# Designing a minibinder against a Larkinella viral A-type inclusion protein

The target is a Larkinella protein annotated as a viral A-type inclusion protein, and the sequence here may be just one domain of it. The site is mostly helical, combining a hydrophobic stretch near the N-terminus with a surface of methionines and polar residues.

Target sequence: MKNDKSTVLAIGFLFLFNWACESNKQAETHHHHQPDSSIQTALPGPVAELEKDVLAIHDSLMDRMSEMMQLQEDVSLKLQKAGGQTQERGLQILQQLKETDERMTDWMHHYKGDTLPQLDEKNGVAYLKGQQAKVNKLSQRMRKSMADAQTYLKE

Starting binder, 66 residues in three helices: MREEIKKKLEEAEKNADSGLEKYFVLYALIYVRVADGKDKEEKKEVEEKLEKLIKKLEELEKKKKQ

Here is the predicted structure of the unmutated complex.
Amino acid sequence: MKNDKSTVLAIGFLFLFNWACESNKQAETHHHHQPDSSIQTALPGPVAELEKDVLAIHDSLMDRMSEMMQLQEDVSLKLQKAGGQTQERGLQILQQLKETDERMTDWMHHYKGDTLPQLDEKNGVAYLKGQQAKVNKLSQRMRKSMADAQTYLKE
Amino acid sequence: MREEIKKKLEEAEKNADSGLEKYFVLYALIYVRVADGKDKEEKKEVEEKLEKLIKKLEELEKKKKQ
């Protein structure tokens, strides 16, 4: 019986009480920084729309993560009993799945949504088009590696 | 405040017991950074997404305790 308080529960509590509420109170009574950030903080329309497109693609990949993780585990289990060609194919497929995992994790660590407003429209669009290509490539990798794993597990 | 939430999420990544939980922590971190880049009006949609992701993380932790 575990009564552990999870880190996630602490995050939910912090989000509800601190993210919006603290901003409102500080903005009214505390003029600490005088940024005219409200003047220039809105993203240009083309940049905002492209970010939505990039994030929508990534969101769709996240819908498949549970299945990919299960396939990774299932391939690993089959490998424990495999030899010969079955073992060689399984190792190649596991490598594909792990490479997809690494590339996904790398993208998630490095996406720079917080610095995007510092770019002018031209550079913001260029950055996001590069990111769109990366998430499209991730989608292709995930689809292929998962399909190969599914085929392998039926063998 | 945003920094505190970000710090807690980074701790959650290191302490995640499952790969799926780790991925949803990283997913939330993306939207924390997106929120940092938004004005007050644009932030609303991002905060709604963050709330959903945090609820998903809570669901994942409940399943681990079954």

All structures and binding effects here are computed predictions, not laboratory measurements. Each variant is compared with the parent sequence, meaning the best design up to that point.

## The central helix and its neighbours

F24→H + V32→P brings a large predicted loss. In the parent sequence, the binder's F24 rests against target M62 and its V32 against target W19. The variant cannot be placed on the target with confidence, so its contacts are unknown. Proline may disrupt helix 2, and histidine is a more polar partner for methionine, but the two effects can't be separated.

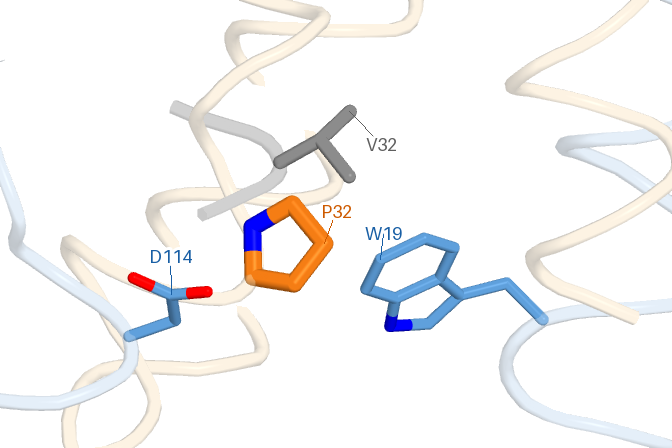
V32→P near target W19 and D114, with the variant laid onto the earlier pose, the old side chain gray, the new one orange and target residues blue. Each close-up shows one of several predicted models, with close polar atoms joined by dashes; the text follows the consensus of the predictions, so the two can differ.

K49→F leaves predicted binding essentially unchanged. The binder's K49, on helix 3, forms a salt bridge with target D59, whereas phenylalanine finds no lasting partner. A bridge from binder E45 to target K52 also goes. Neither seems essential, but with no gain the parent sequence stays.

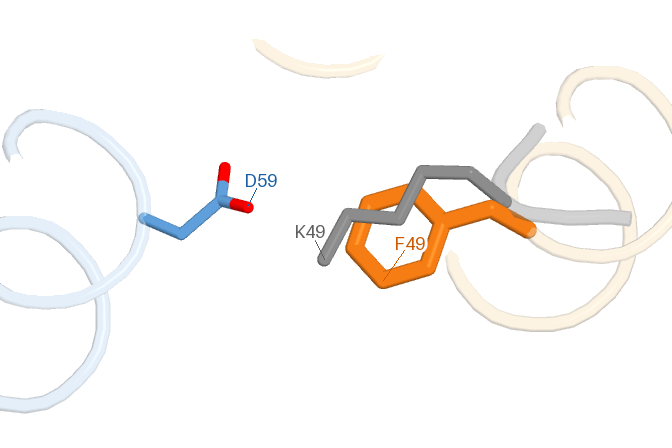
K49→F beside target D59.

With Y23→N, predicted binding is improved. The binder's tyrosine lies among target M62, M65, M69, M104 and M108 and hydrogen bonds to D101 and T105. Asparagine keeps side-chain bonds to both polar partners and still touches M65 and M108, while binder L20 now reaches target M69. A compact amide may supply the useful bonds without having to fit a ring between the helices. This variant becomes the parent sequence.

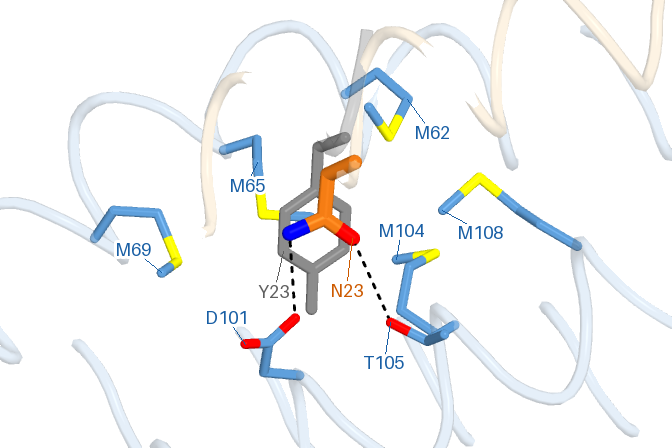
Y23→N among target M62, M65, M69, D101, M104, T105 and M108.

## Helices 1 and 3 at the target's N-terminus

For N15→L + L57→S, predicted affinity falls sharply. The binder's N15 has no steady partner, and its L57 sits against target V8. In the variant, L15 takes up V8, S57 only grazes target L9, and the binder shifts. Moving a hydrophobic side chain from one helix to another may favor a poorer placement, though either swap could be responsible.

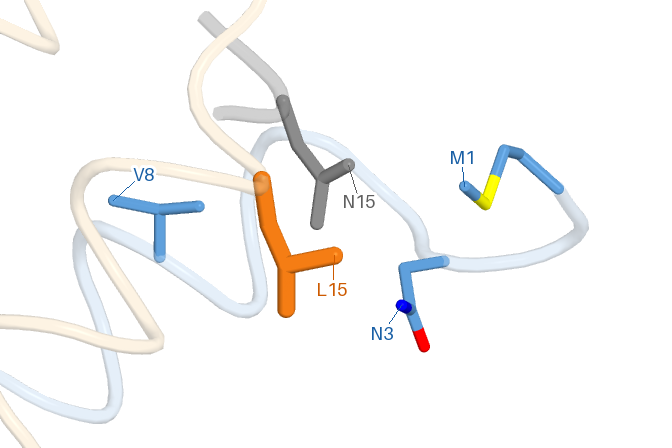
N15→L with target M1, N3 and V8.

L57→Y on its own is predicted to be damaging. The binder's leucine contact with target V8 gives way to a light brush of tyrosine against V8 and L9. Binder K8 also loses target I11, and binder F24 loses target M62. An aliphatic side chain probably fits this surface better than a large ring with a polar tip.

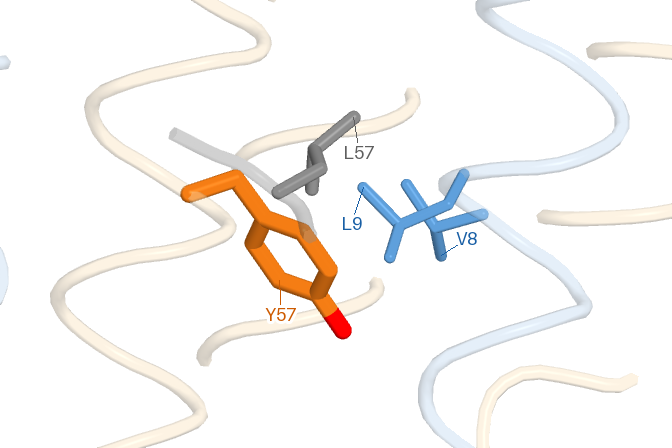
L57→Y next to target V8 and L9.

K8→L + E58→R gives a large predicted loss. The binder's K8 lies along target I11 and L14, and its E58 against V8, a reminder that charged side chains have greasy stems. Afterwards, L8 meets target F15 and R58 scarcely reaches F13. The binder moves, pulling its L20 off target M65, S66 and M69. That displacement may explain the loss, but it can't be pinned on one swap.

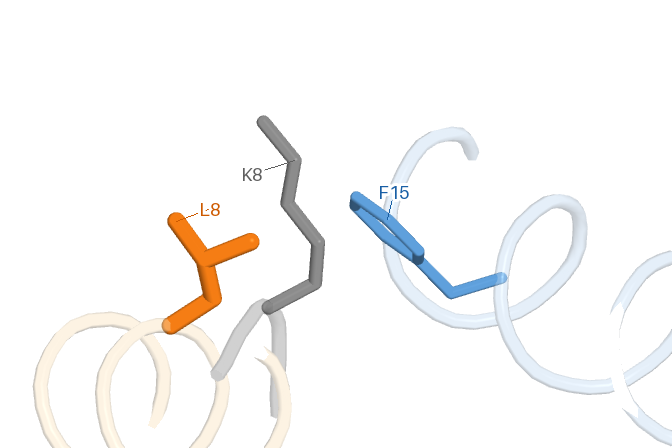
K8→L near target F15, with the old binder laid onto the new pose.

## Around target D59 and D101

With Y27→A, predicted binding is reduced. The binder's Y27, midway along helix 2, covers target H58, D59 and M62 and hydrogen bonds to D59. Alanine retains only M62, and the pose changes. Tyrosine appears to anchor the helix by offering both a broad ring and a hydroxyl for the carboxylate.

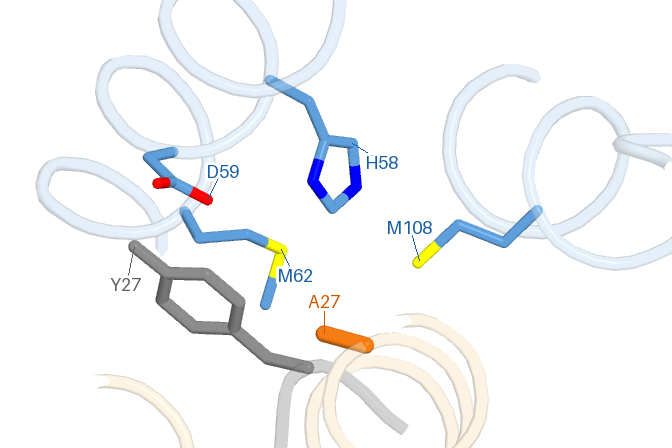
Y27→A facing target H58, D59, M62 and M108.

K49→H makes predicted affinity fall steeply. The binder's salt bridge to target D59 dwindles to a marginal touch, while binder Y27 picks up extra contacts. Phenylalanine gives up the same bridge at no evident cost, albeit in the earlier parent sequence, so the contacts don't explain this result.

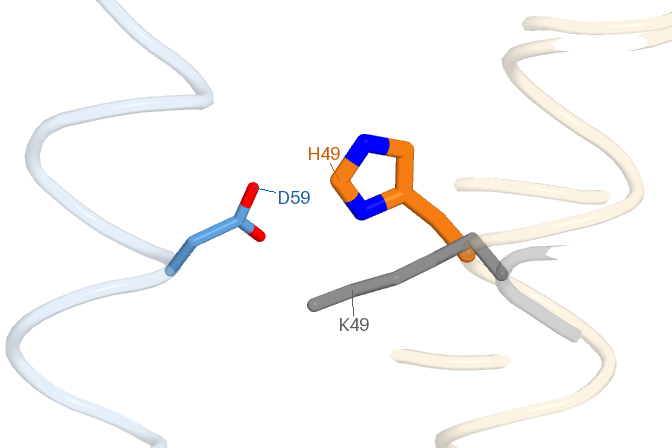
K49→H beside target D59.

N23→Y + G37→P is predicted to be severely damaging. The binder's restored tyrosine spreads across the target methionines again and bonds to D101. Binder G37, at the end of helix 2, skims target G113 and P117, whereas proline holds no steady contact. Tyrosine is already the less favored residue at 23, and proline may add to the cost by restricting the backbone where it turns.

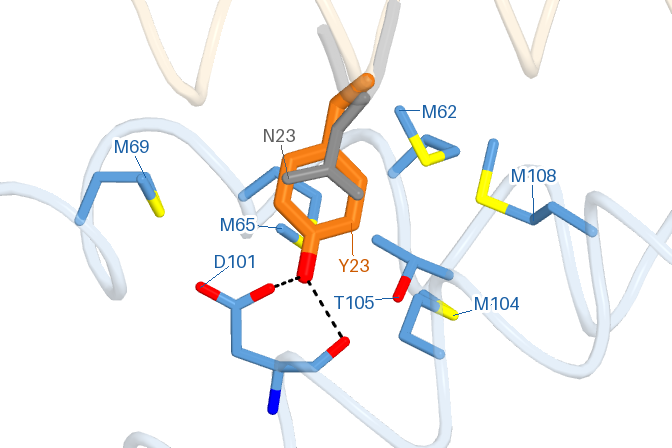
N23→Y among target M62, M65, M69, D101, M104, T105 and M108.

R2→Y + Y27→D leads to a large predicted loss. The binder's R2 gives up a salt bridge with target E22, and tyrosine finds nothing in its place. Binder D27 hydrogen bonds to target H58 and touches M62, but it puts a negative charge near D59, which Y27 had bonded. The pose shifts too. Repulsion and the missing ring are plausible causes, consistent with Y27→A, although the swap at position 2 may contribute.

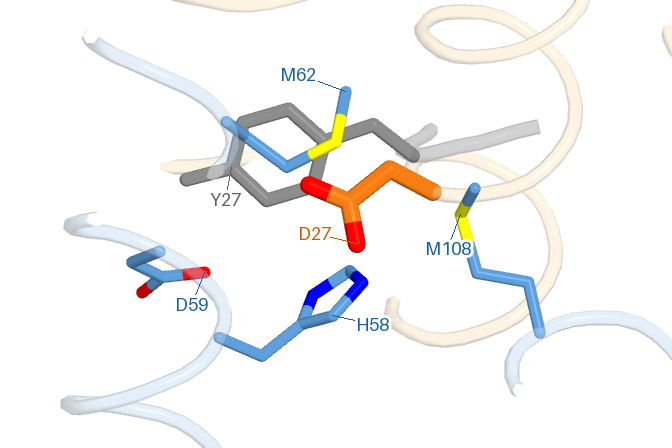
Y27→D facing target H58, D59, M62 and M108.

## The hydrophobic patch at target I11 and F15

Predicted binding is reduced by I54→R. The binder's I54, on helix 3, nestles against target I11 and F15. Arginine lies against F13 instead, and as the binder repositions, its L20 loses target M65 and S66. The patch offers no partner for a charge, which likely makes a branched hydrocarbon the better match.

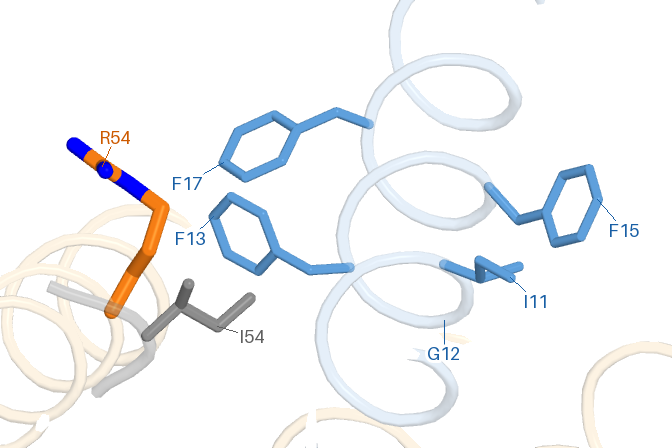
I54→R near target I11, G12, F13, F15 and F17.

## The start of helix 2 and the methionine surface

L20→W results in a large predicted loss. At binder position 20, leucine and tryptophan both touch target M65, S66 and M69, while further along the helix binder R33 loses a hydrogen bond to the backbone of target Y111. The bulky indole might disturb how the helix sits, but the contacts alone hardly account for a drop this size.

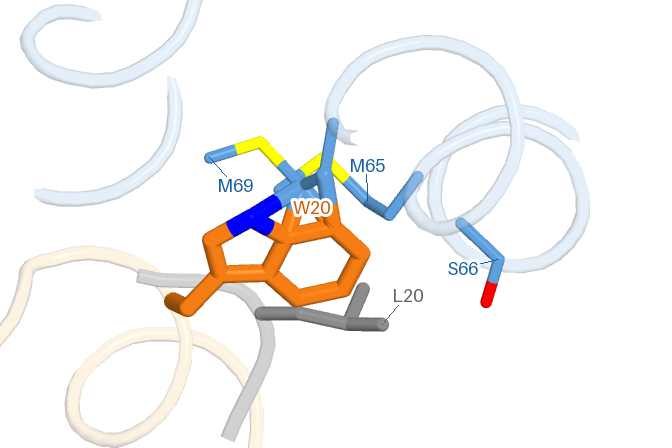
L20→W against target M65, S66 and M69.

N23→R is predicted to be tolerated, with no clear gain. The binder's arginine trades asparagine's hydrogen bonds with target D101 and T105 for a salt bridge to D101, and its stem runs along M65, M69 and M108. Length therefore seems acceptable here, and tyrosine's drawback may be its rigid ring. The parent sequence keeps N23.

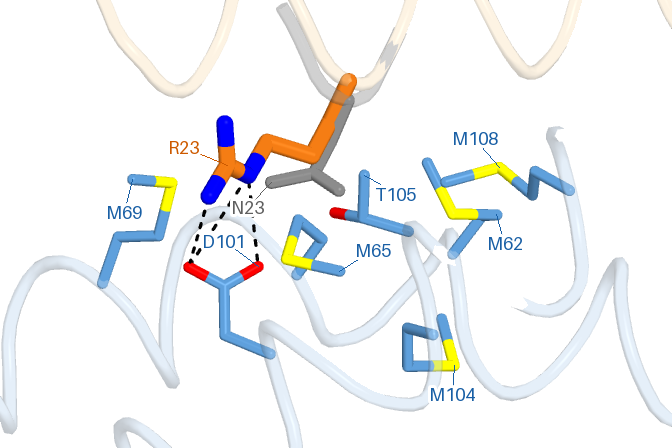
N23→R among target M62, M65, M69, D101, M104, T105 and M108.

L20→E + A35→E yields a predicted gain. Compared with leucine, the binder's E20 gives up target M65, stays against S66 and M69, and adds a hydrogen bond to S66. Binder position 35 has no steady target contact before or after. Nearby, though, binder V34 gains target E51, and binder G37 makes a backbone hydrogen bond with target L43. Glutamate suits a spot where a hydroxyl borders methionines, but neither swap is tested alone, so the credit belongs to the pair. Both enter the parent sequence.

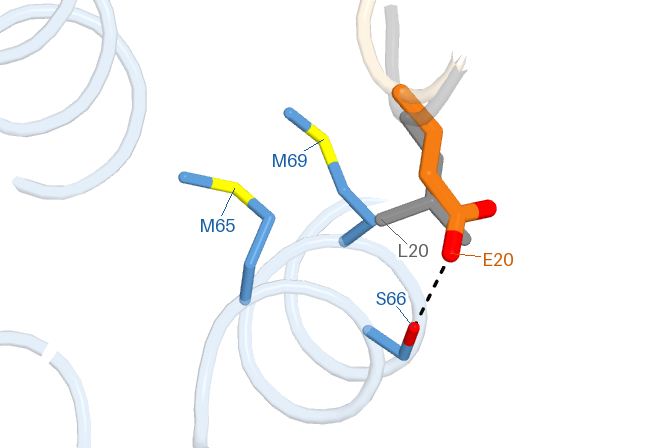
L20→E against target M65, S66 and M69.

## The C-terminal ends of helices 2 and 3

With R33→F + K38→R, predicted affinity falls a long way. In the parent sequence, the binder's R33 lies against target D114, their backbones hydrogen bonded, and its K38 forms a salt bridge with target E51. The variant has no reliable placement, so new contacts can't be read. Since K38→R preserves charge, phenylalanine beside an aspartate is the more obvious suspect, but that is only an inference.

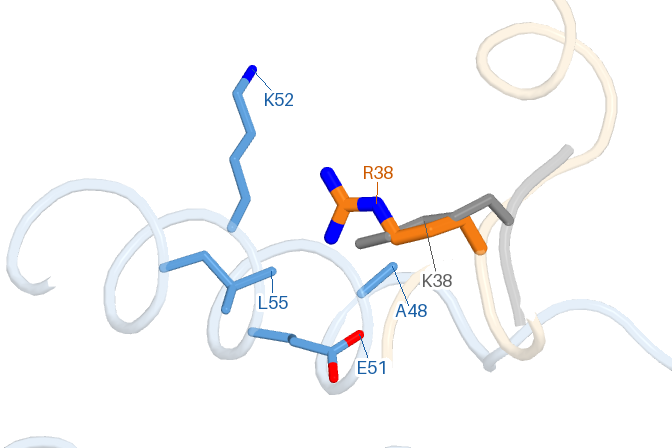
K38→R near target A48, E51, K52 and L55, with the variant laid onto the earlier pose.

K65→N leaves predicted binding about the same. The binder's K65, near the tip of helix 3, has no lasting target contact, and asparagine only brushes target K5. The position seems peripheral, and the swap is not kept.

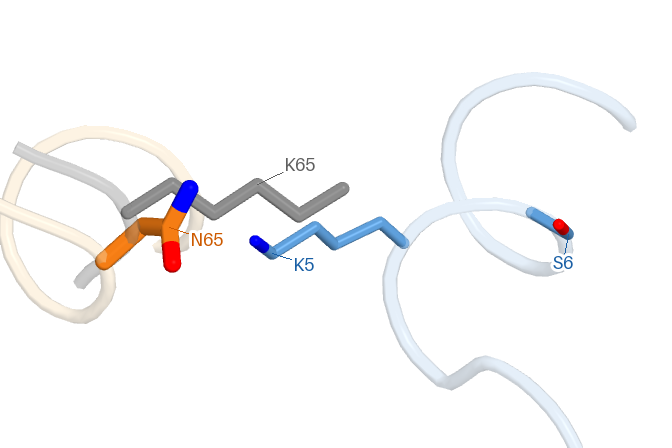
K65→N near target K5 and S6.

## What this target wants from a binder

The best design carries L20→E + Y23→N + A35→E. Its predicted binding is improved over the start, and its interface is modelled with confidence.

Final sequence: MREEIKKKLEEAEKNADSGEEKNFVLYALIYVRVEDGKDKEEKKEVEEKLEKLIKKLEELEKKKKQ

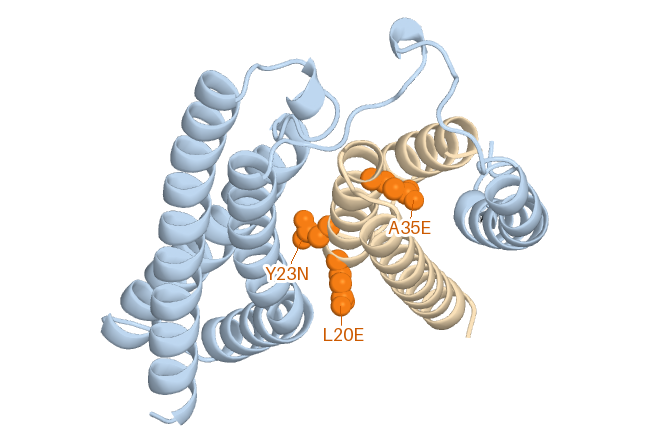
The final complex, with the target pale blue, the binder pale orange and side chains that differ from the start as orange spheres.

The predictions favor an interface built on the binder's helix 2. Position 27 prefers tyrosine, which covers target H58 and M62 and bonds to D59. Position 23 prefers a non-aromatic polar side chain that engages target D101, with asparagine and arginine about equal. Glutamate at 20, bonded to target S66, is favored in combination with glutamate at 35. Binder F24, L26 and I30 supply hydrophobic contacts around target M62 and M108, while R33 and K38 meet target D114 and E51, though none of these is tested alone.

On helix 3, the models favor aliphatic side chains at 54 and 57, facing the target's hydrophobic N-terminal stretch. They disfavor tryptophan at 20, alanine at 27, histidine at 49, arginine at 54 and tyrosine at 57. Prolines in helix 2 and an acid at 27 also look risky, though that evidence comes from paired swaps. Touching more of the target is not enough: at position 23, the smaller asparagine is predicted to bind better than tyrosine.